# Designing a nanobody against an Enterococcus GNAT family protein

The target is a GNAT family protein from Enterococcus.

Target sequence: MNISLRKATIDDSPLIQKWWQDGKVMAAVGFPQGLAVSIEEVQQSLHYYEEVSGEFLLIIDEKGHPIGEFAYKPIEAKGATFDIKIGELSRQRQGYGKAALEKGMQRIAAQNRFNRIEITVNSTNEPALKLYEKVGFKQSGFLKDHWVNQVGERCSTVVMVYELADADNGLNKSN

Starting nanobody, numbered sequentially along the chain: QVQLQESGGGLVQPGGSLRLSCAASGTGSRVDTMGWYRQAPGKERELVASISNGVFKIYAESVEGRFTISRDNVKNTLYLQMNSLKPEDTAMYYCRDLRRGSWGQGTQVTVSS

Predicted structure:
């Protein structure tokens, strides 16, 4: 699977809006009915990633078509977090998600700014949990019933971490 | 560590409006995944609304169409615009950092005729 990542621009906003409005795309992140989001609100989200020194990237297939998104941003204590989705439903469950995940993690690591990648996954999302474990994430926490999704269901969250080289450059072993 | 301070509560008549604010402060990071919860006497805290990445909004069914959550990224401040208030909206309202699980101290909203 040969995909690439490119930075989203405001010209991509209608495509991103389409994905975020689609409940089949958004169900796994708590929005089974999709988001009622405007073009302007999508553009504000793209700008936000720039403001916080993250990146909002599109997943591009071998033919140059955008099929999904991978967006990462800094979190506290030199961590990074990301969100990933395959927005084109016809492209789901074909290995694009794993390929994009691996490329996105490499891009985060290449920043040389982060000591870990920390993500949250709905506890009922077994396919995502298995995928993250396979690529090297380890469970670091569990938050029982701590949030509520769009349709009022109580949700639990698995916290998973992938350790990166320390910001001190992992060559200093005395620490 | 993030400190959360709510304001804007008060006494209003049914049908009135209030705007709650939650200022986030402290060292270390911006708070971008936040929510409003409320607790009426004798009840558990319940989600009112949440927002992540400035645009991913969730509302409790009981407030949808009447309440609007928003966030000012420059001020690092969460808002809840509450319109068409009902006596059933009477509660202590809490701001929450959903990433860390931190709570504010709360602001009282009382809707009484």
């Amino acid at each position: 699977m040969n995909i690439s990542l490119r930075k989203a621009t405001i010209d991509d906003s209608p495509l991103i809006q389409k994905w975020w409005q689609d409940g089949k795309v958004m169900a796994a992140v708590g929005f089974p009915q999709g988001l009622a989001v405007s073009i302007e609100e999508v553009q504000q989200s793209l700008h936000y990633y720039e403001e916080v020194s993250g990146e909002f990237l599109l997943i591009i297939d071998e033919k140059g078509h955008p099929i999904g998104e991978f967006a990462y941003k800094p979190i506290e204590a030199k961590g990074a977090t990301f969100d990933i989705k395959i927005g084109e439903l016809s492209r789901q469950r074909q290995g694009y998600g794993k390929a994009a995940l691996e490329k996105g993690m490499q891009r985060i690591a290449a920043q040389n700014r982060f000591n870990r990648i920390e993500i949250t996954v709905n506890s009922t999302n077994e396919p995502a949990l298995k995928l993250y474990e396979k690529v090297g994430f380890k469970q670091s926490g569990f938050l029982k019933d701590h949030w509520v999704n769009q349709v009022g269901e109580r949700c639990s969250t698995v916290v998973m971490v992938y350790e990166l080289a320390d910001a001190d450059n992992g060559l200093n072993k005395s620490n | 560590q993030v400190q959360l301070q709510e304001s804007g509560g008060g006494l209003v008549q049914p049908g009135g409006s209030l705007r709650l604010s939650c200022a986030a402060s402290g060292t270390g990071s911006r708070v971008d995944t936040m929510g409003w919860y409320r607790q009426a006497p004798g009840k558990e805290r319940e989600l009112v609304a949440s927002i992540s990445n400035g645009v991913f909004k969730i509302y409790a069914e009981s407030v949808e169409g009447r309440f609007t959550i928003s966030r000012d990224n420059v001020k690092n401040t969460l808002y809840l615009q509450m319109n068409s208030l009902k006596p059933e909206d009477t509660a202590m309202y809490y701001c929450r950092d959903l990433r860390r699980g931190s709570w504010g101290q709360g602001t009282q909203v009382t809707v009484s005729s």

All structures and binding effects here are computed predictions, and none comes from experiment.

## Round 1: S29Y/N53Y

Can the starting design, our first template, take tyrosines in CDR1 and CDR2? Binder S29 has no lasting contact with the target, while N53 hydrogen-bonds to target K73.

The variant comes out far behind in the prediction and cannot be placed reliably on the target. Crowding or loss of the hydrogen bond could be responsible, but the two mutations cannot be judged separately.

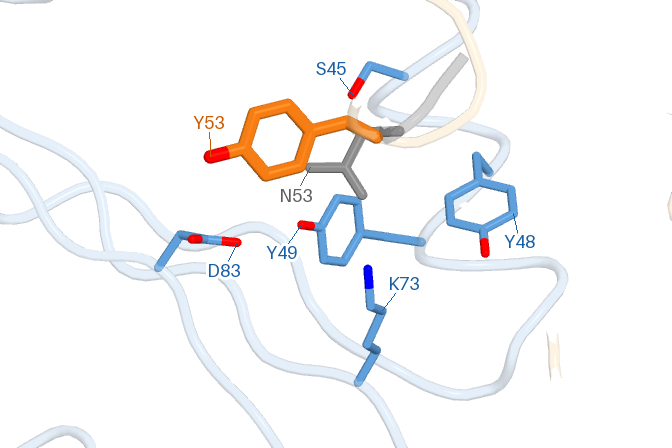
N53Y near target S45, Y48, Y49, K73 and D83, with the old side chain gray, the new one orange and target residues blue. These views use one predicted model apiece and draw its polar contacts as dashes; some don't hold up in repeat predictions, and the text doesn't count them.

## Round 2: V55A

What happens when binder V55, a CDR2 residue resting against target W20, E41 and S45, is trimmed to alanine?

Predicted affinity decreases sharply, and the binding mode becomes uncertain. Since this is the only mutation, valine's branched side chain seems to matter, probably by filling space that a methyl group cannot.

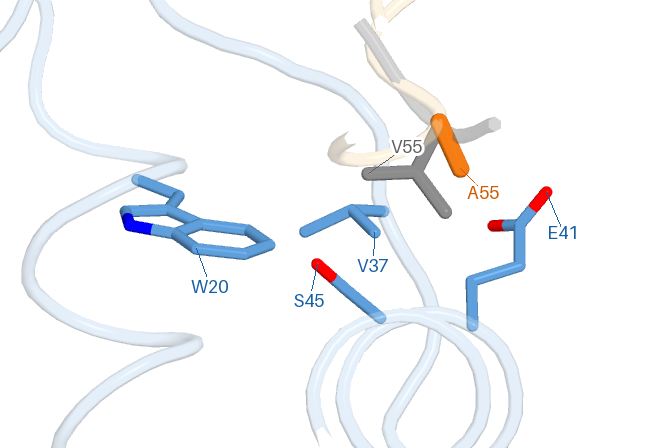
V55A laid onto the template's pose, with target W20, V37, E41 and S45.

## Round 3: S29K/K57V

Can the binder gain a lysine at one site and give one up at another? Its S29 makes no regular contact, and K57 in CDR2 forms a salt bridge with target E41.

This pair is expected to reduce affinity greatly, and no dependable complex emerges. Valine cannot keep the salt bridge, although the new lysine could equally be the cause.

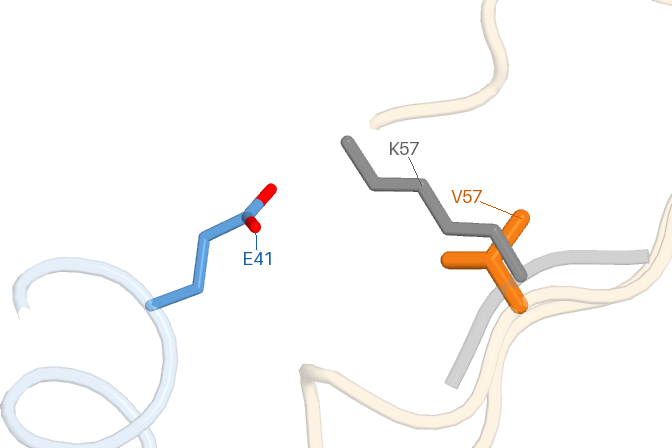
K57V beside target E41.

## Round 4: S29K

What does S29K do alone, replacing a binder serine that has no firm partner on the target?

Again predicted affinity falls steeply, with no trustworthy placement. This mutation could account for round 3 by itself, leaving K57V unjudged. A residue without contacts can still be constrained, perhaps by limited room or the shape of its loop.

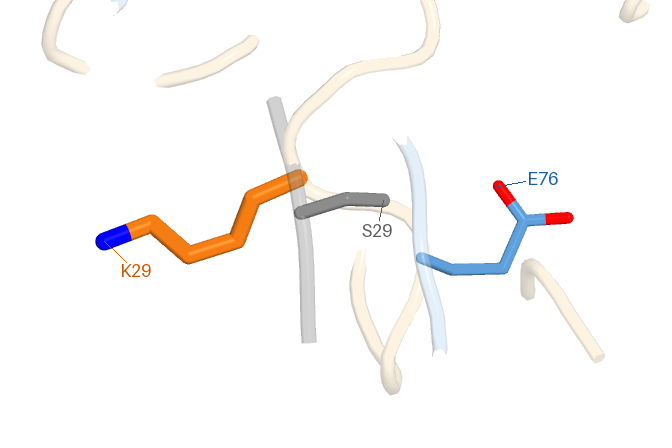
S29K near target E76.

## Round 5: S29T/R100K

How do two conservative substitutions fare? Binder S29 is still unengaged, and R100 in CDR3 pairs with target E76.

Predicted affinity is essentially unchanged, so the template stays. Binder T29 remains free, K100 keeps the salt bridge, and R96 and L98 add contacts with target H146. A small hydroxyl-bearing residue at 29 and either positive side chain at 100 appear acceptable.

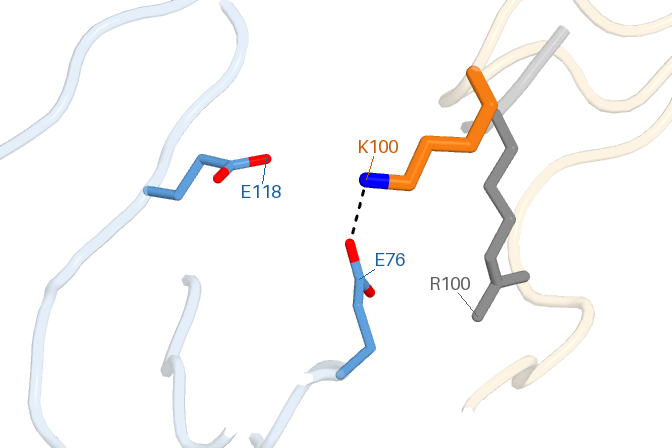
R100K with target E76 and E118.

## Round 6: S29H/F56E

What if histidine replaces the unpartnered binder S29 and glutamate replaces F56? This CDR2 phenylalanine nestles among target W20, M26, F31 and L35.

The result is far behind in the prediction, without a well-defined bound position. Putting a charge among hydrophobic residues is probably costly, but position 29 has already proved sensitive and may contribute.

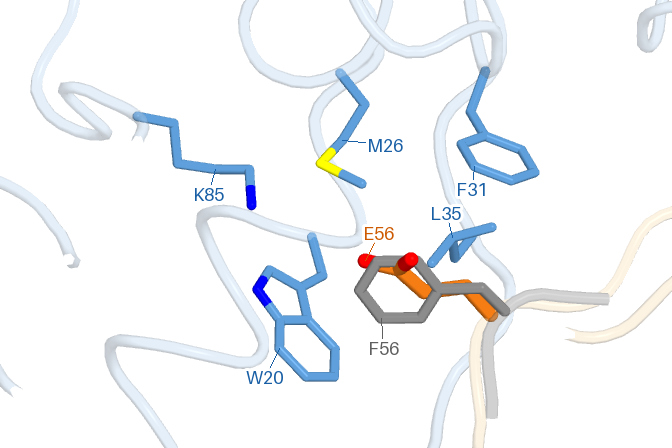
F56E among target W20, M26, F31, L35 and K85.

## Round 7: G54A

Does a single methyl group matter at binder G54, a CDR2 residue with no persistent target contact?

The mutation is expected to enhance affinity, and this variant becomes the template. Binder A54 lies against target Y48. Elsewhere, binder R96 and L98 gain contacts with target H146, binder R100 nears the like-charged target R116, and binder V55 loses touch with target W20 and S45. The methyl may help by meeting the tyrosine ring or by stiffening the loop.

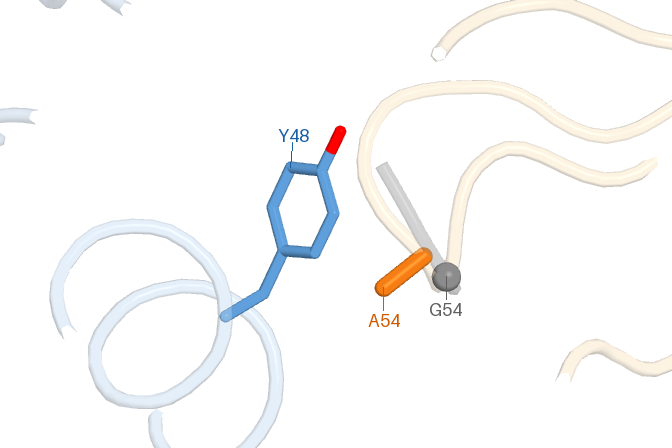
G54A next to target Y48.

## Round 8: K57D/G101K

Can marginal positions accept new charges? In this template, binder K57 only grazes target F31, and G101 in CDR3 just brushes target L143.

A large decrease in predicted affinity follows, and the docking becomes unreliable. Such faint contacts do not explain it. Aspartate might be repelled by target E41, the lysine's earlier partner, or CDR3 might need glycine's flexibility.

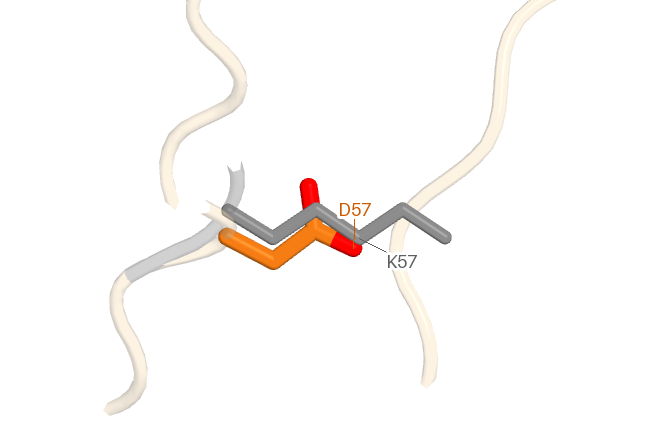
K57D laid onto the template's pose, with no target residue close enough to be drawn.

## Round 9: N53S/A54V

What comes of shrinking one CDR2 residue while enlarging its neighbor? Binder N53 hydrogen-bonds to target Y49 and K73, and through a backbone bond to S45, while binder A54 touches target Y48.

The variant lands far behind the template in the prediction and finds no convincing pose. Serine may lose polar contacts, or valine's branching close to the backbone may strain the loop. Neither is tested alone.

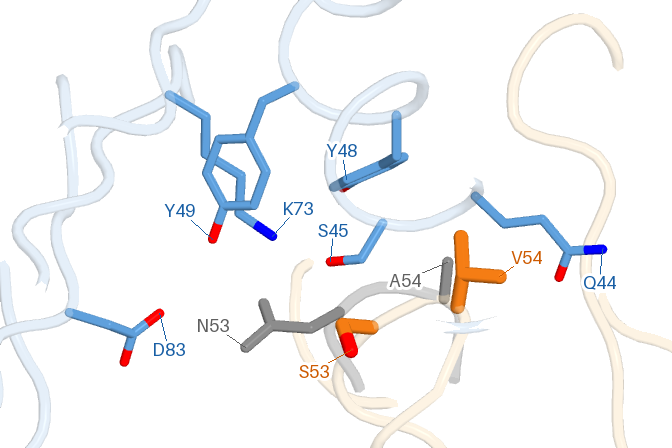
N53S/A54V with target Q44, S45, Y48, Y49, K73 and D83.

## Round 10: D32N/I58F

What is the effect of neutralizing binder D32 and making I58 aromatic? The CDR1 aspartate forms a salt bridge with target K73, and the CDR2 isoleucine fits against target F31, N149 and Q150.

Predicted affinity decreases. Binder N32 has no stable partner, and F58 retains only target N149. CDR1 also shifts, with binder V31 taking over from R30 against target V52. The ring may fit less well than isoleucine, though the lost salt bridge could also count.

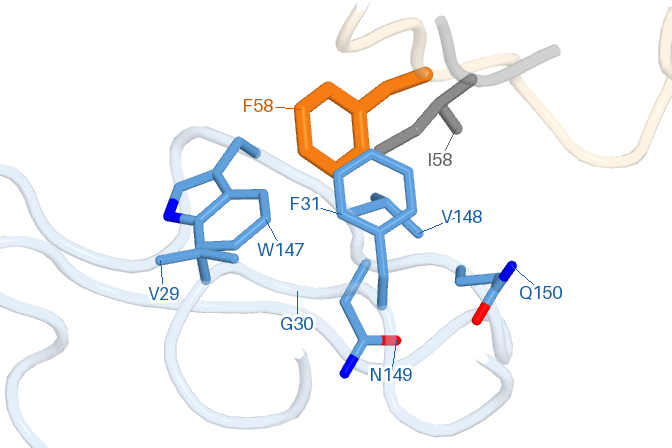
I58F with target F31, W147, V148, N149 and Q150.

## Round 11: G28Y/A54K

How does the binder respond to larger residues at G28, which has no consistent contact in CDR1, and at A54, which leans on target Y48?

The variant comes out level in the prediction and is not carried forward. Binder Y28 reaches target E76, but K54 engages nothing steadily, and binder N53 loses its bond to target Y49. Gains and losses may cancel. Position 54 evidently can hold a long, flexible side chain.

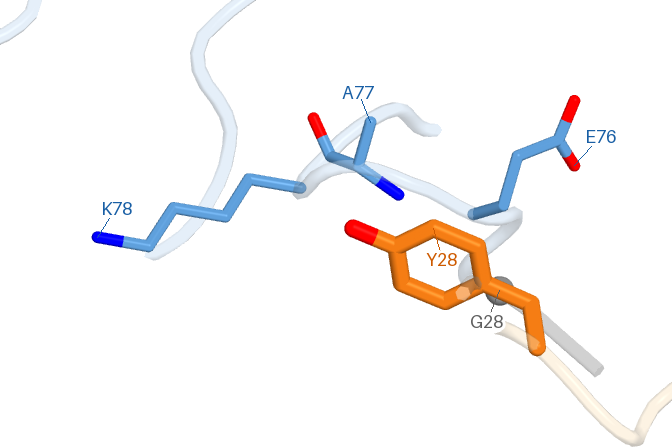
G28Y near target E76, A77 and K78.

## Round 12: L98P/G101L

Can CDR3 accommodate a proline and a leucine? Binder L98 sits against target H146 and makes a backbone hydrogen bond with it, while binder G101 skims target L143.

These mutations are expected to reduce affinity. Binder P98 only glances off target L143 and H146, and L101 finds no partner. Binder Y37 also loses a bond to the target H146 backbone, amid shifts in the other loops. Proline lacks a backbone NH and restricts loop shape, which may disturb this edge, although G101L may share responsibility.

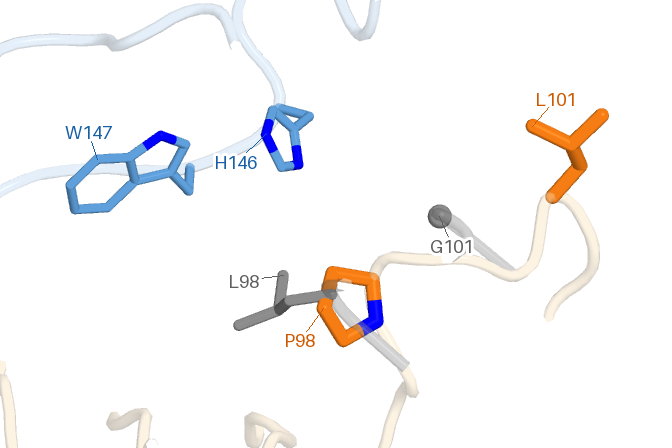
L98P/G101L beside target H146 and W147.

## Round 13: N53P/R96M

What if two polar residues become nonpolar? Binder N53 bonds with target S45, Y49 and K73, while R96 in CDR3 touches target H146 and hydrogen-bonds to its backbone.

Predicted affinity drops a long way, leaving the arrangement of the complex in doubt. Neither new side chain can donate a hydrogen bond, and proline may distort CDR2. Their separate costs are unknown.

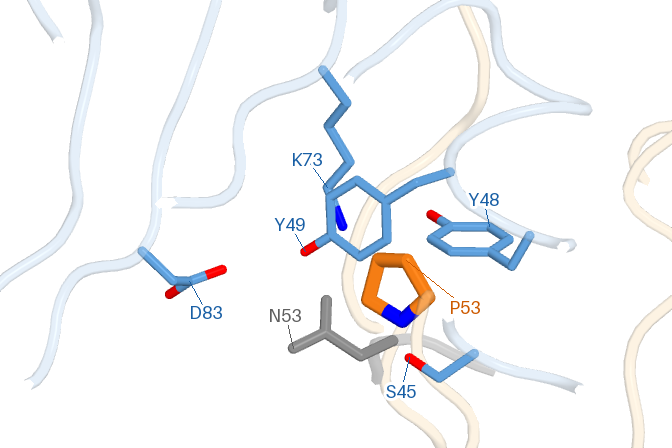
N53P laid onto the template's pose, with target S45, Y48, Y49, K73 and D83.

## Round 14: F56V/R99H

Will shorter side chains serve at binder F56 and R99? The first occupies the patch formed by target W20, M26, F31 and L35. The second, in CDR3, lies along target I75 and pairs with E118.

The pair falls far behind in the prediction, with no secure placement. Valine probably underfills the patch, and histidine, mostly neutral, is a poor salt-bridge partner. Either could be enough.

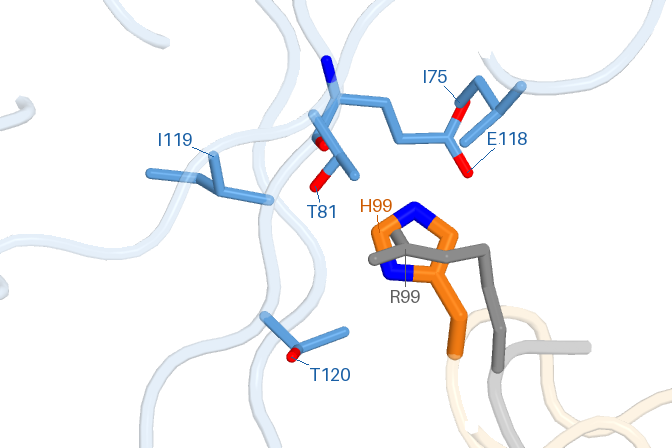
R99H with target I75, T81, E118, I119 and T120.

## Round 15: R30I/N53G

What follows when binder R30, which contacts target V52 from CDR1, becomes isoleucine, and N53, bonded to target S45, Y49 and K73, becomes glycine?

Predicted affinity increases, and both mutations enter the template. Binder I30 keeps the contact with target V52, G53 only lightly meets target Y48 and K73, and binder S29 gains a hydrogen bond to the backbone of target I75. Isoleucine may suit the nonpolar valine better, or glycine may relax the loop. Either way, the asparagine's bonds are dispensable here, which weakens them as an explanation for earlier rounds.

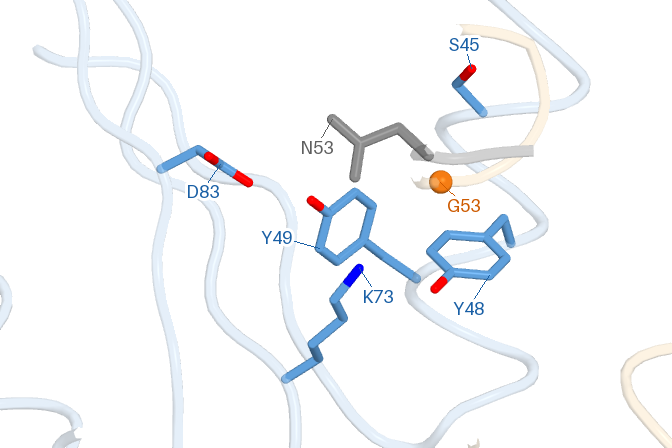
N53G with target S45, Y48, Y49, K73 and D83.

## Round 16: S52R/G53R

Is there room for adjacent arginines in CDR2? Binder S52 has no sustained contact, and G53 makes only passing contact with target Y48 and K73.

This variant comes out ahead in the prediction and becomes the template. Both arginines form salt bridges with target D83. Binder R53 also pairs with target E69, lies against and hydrogen-bonds to Y49, and makes a backbone bond with S45. Reaching these acidic residues seems to outweigh the nearness of positive target K85. Bulk alone, then, is no obstacle at 53.

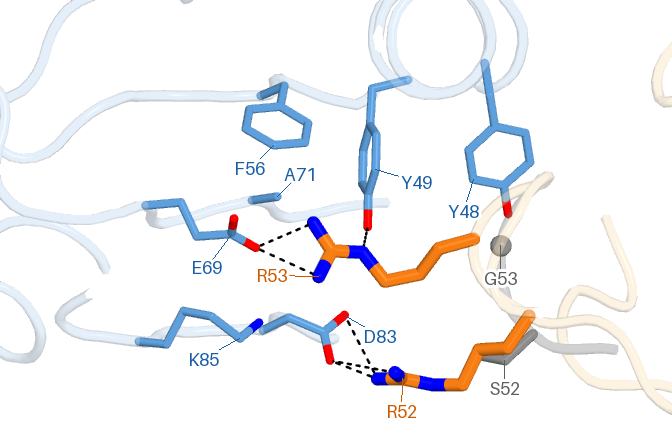
S52R/G53R with target Y48, Y49, E69, D83 and K85.

## Round 17: D32N/F56H

How do substitutions of similar shape fare at binder D32 and F56? The aspartate bonds with target Y48 and K73, and the phenylalanine contacts target W20, M26, F31 and L35.

Predicted affinity holds about steady, and the template is kept. Binder H56 retains all those neighbors except target M26, suggesting that a flat ring is what counts. Binder N32 merely brushes target I75 and E76. As binder S29 and I30 lose contacts, V31 engages target Y48, V52 and K73, perhaps compensating. The tolerance of D32N here casts suspicion on I58F in round 10, though the templates differ.

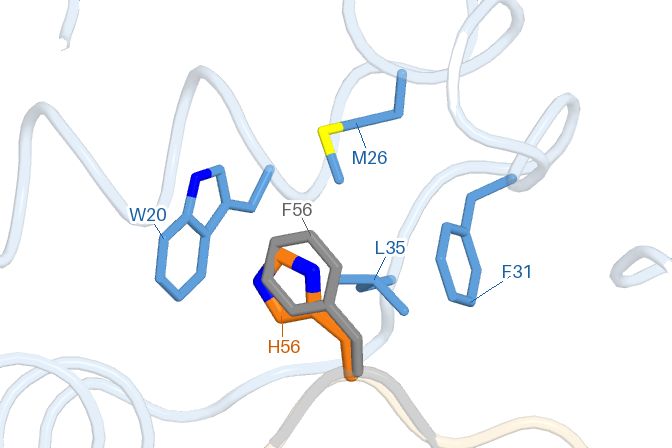
F56H among target W20, M26, F31 and L35.

## Round 18: R52A/R53N

What happens if binder R52 becomes alanine and R53 returns to asparagine? Both pair with target D83, and R53 also engages target S45, Y49 and E69.

The change is expected to reduce affinity, so it is not kept. Binder A52 has no lasting partner, while N53 touches target Y48 and bonds to K73. Losing the salt bridges is the likely cause, supporting the arginines as a pair without showing which matters more.

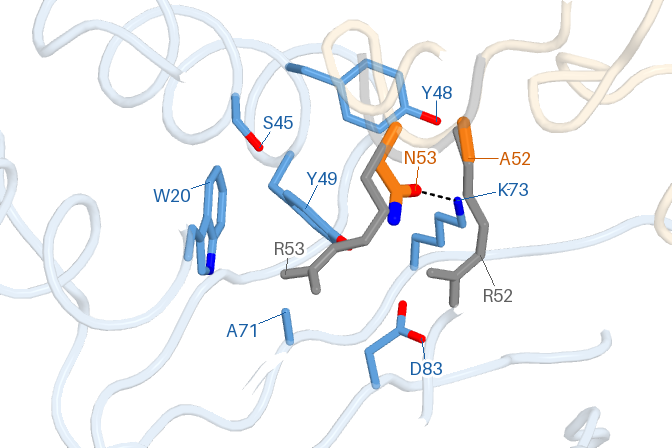
R52A/R53N with target S45, Y48, Y49, K73 and D83.

## The resulting design

The best design overall comes from round 16 and carries R30I/S52R/N53R/G54A. It comes out far ahead of the start in the prediction, with a confidently modelled interface.

Final sequence: QVQLQESGGGLVQPGGSLRLSCAASGTGSIVDTMGWYRQAPGKERELVASIRRAVFKIYAESVEGRFTISRDNVKNTLYLQMNSLKPEDTAMYYCRDLRRGSWGQGTQVTVSS

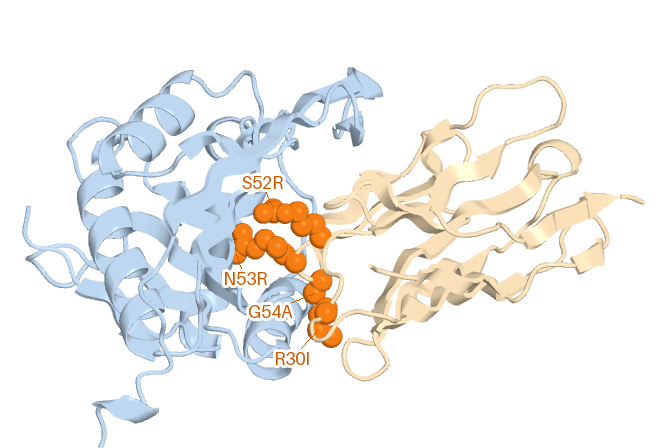
The whole final complex, with the target pale blue, the binder pale orange and side chains that differ from the start as orange spheres.

## What this target wants from a binder

The predictions favor a CDR2 that combines charge with close nonpolar fit. Arginines at binder 52 and 53 reach target D83 and, from 53, E69. Alanine at binder 54 meets target Y48, and valine is preferred to alanine at 55. Binder 56 suits an aromatic ring against the hydrophobic patch around target W20, F31 and L35, while isoleucine at 58 fits target F31, N149 and Q150.

In CDR1, the predictions favor serine or threonine at binder 29 and, less certainly, isoleucine at 30 against target V52. Binder D32 pairs with target K73 but appears replaceable. In CDR3, the favored design keeps positive side chains at binder 99 and 100 facing target E76 and E118, with binder R96 and L98 hydrogen-bonded to target H146.

The clearest things to avoid are lysine at binder 29 and alanine at 55, each strongly disfavored on its own. Rings at binder 29, glutamate or valine at 56, phenylalanine at 58, proline at 53 or 98 and replacements for K57 or G101 also call for caution, but their predicted losses always come alongside another mutation.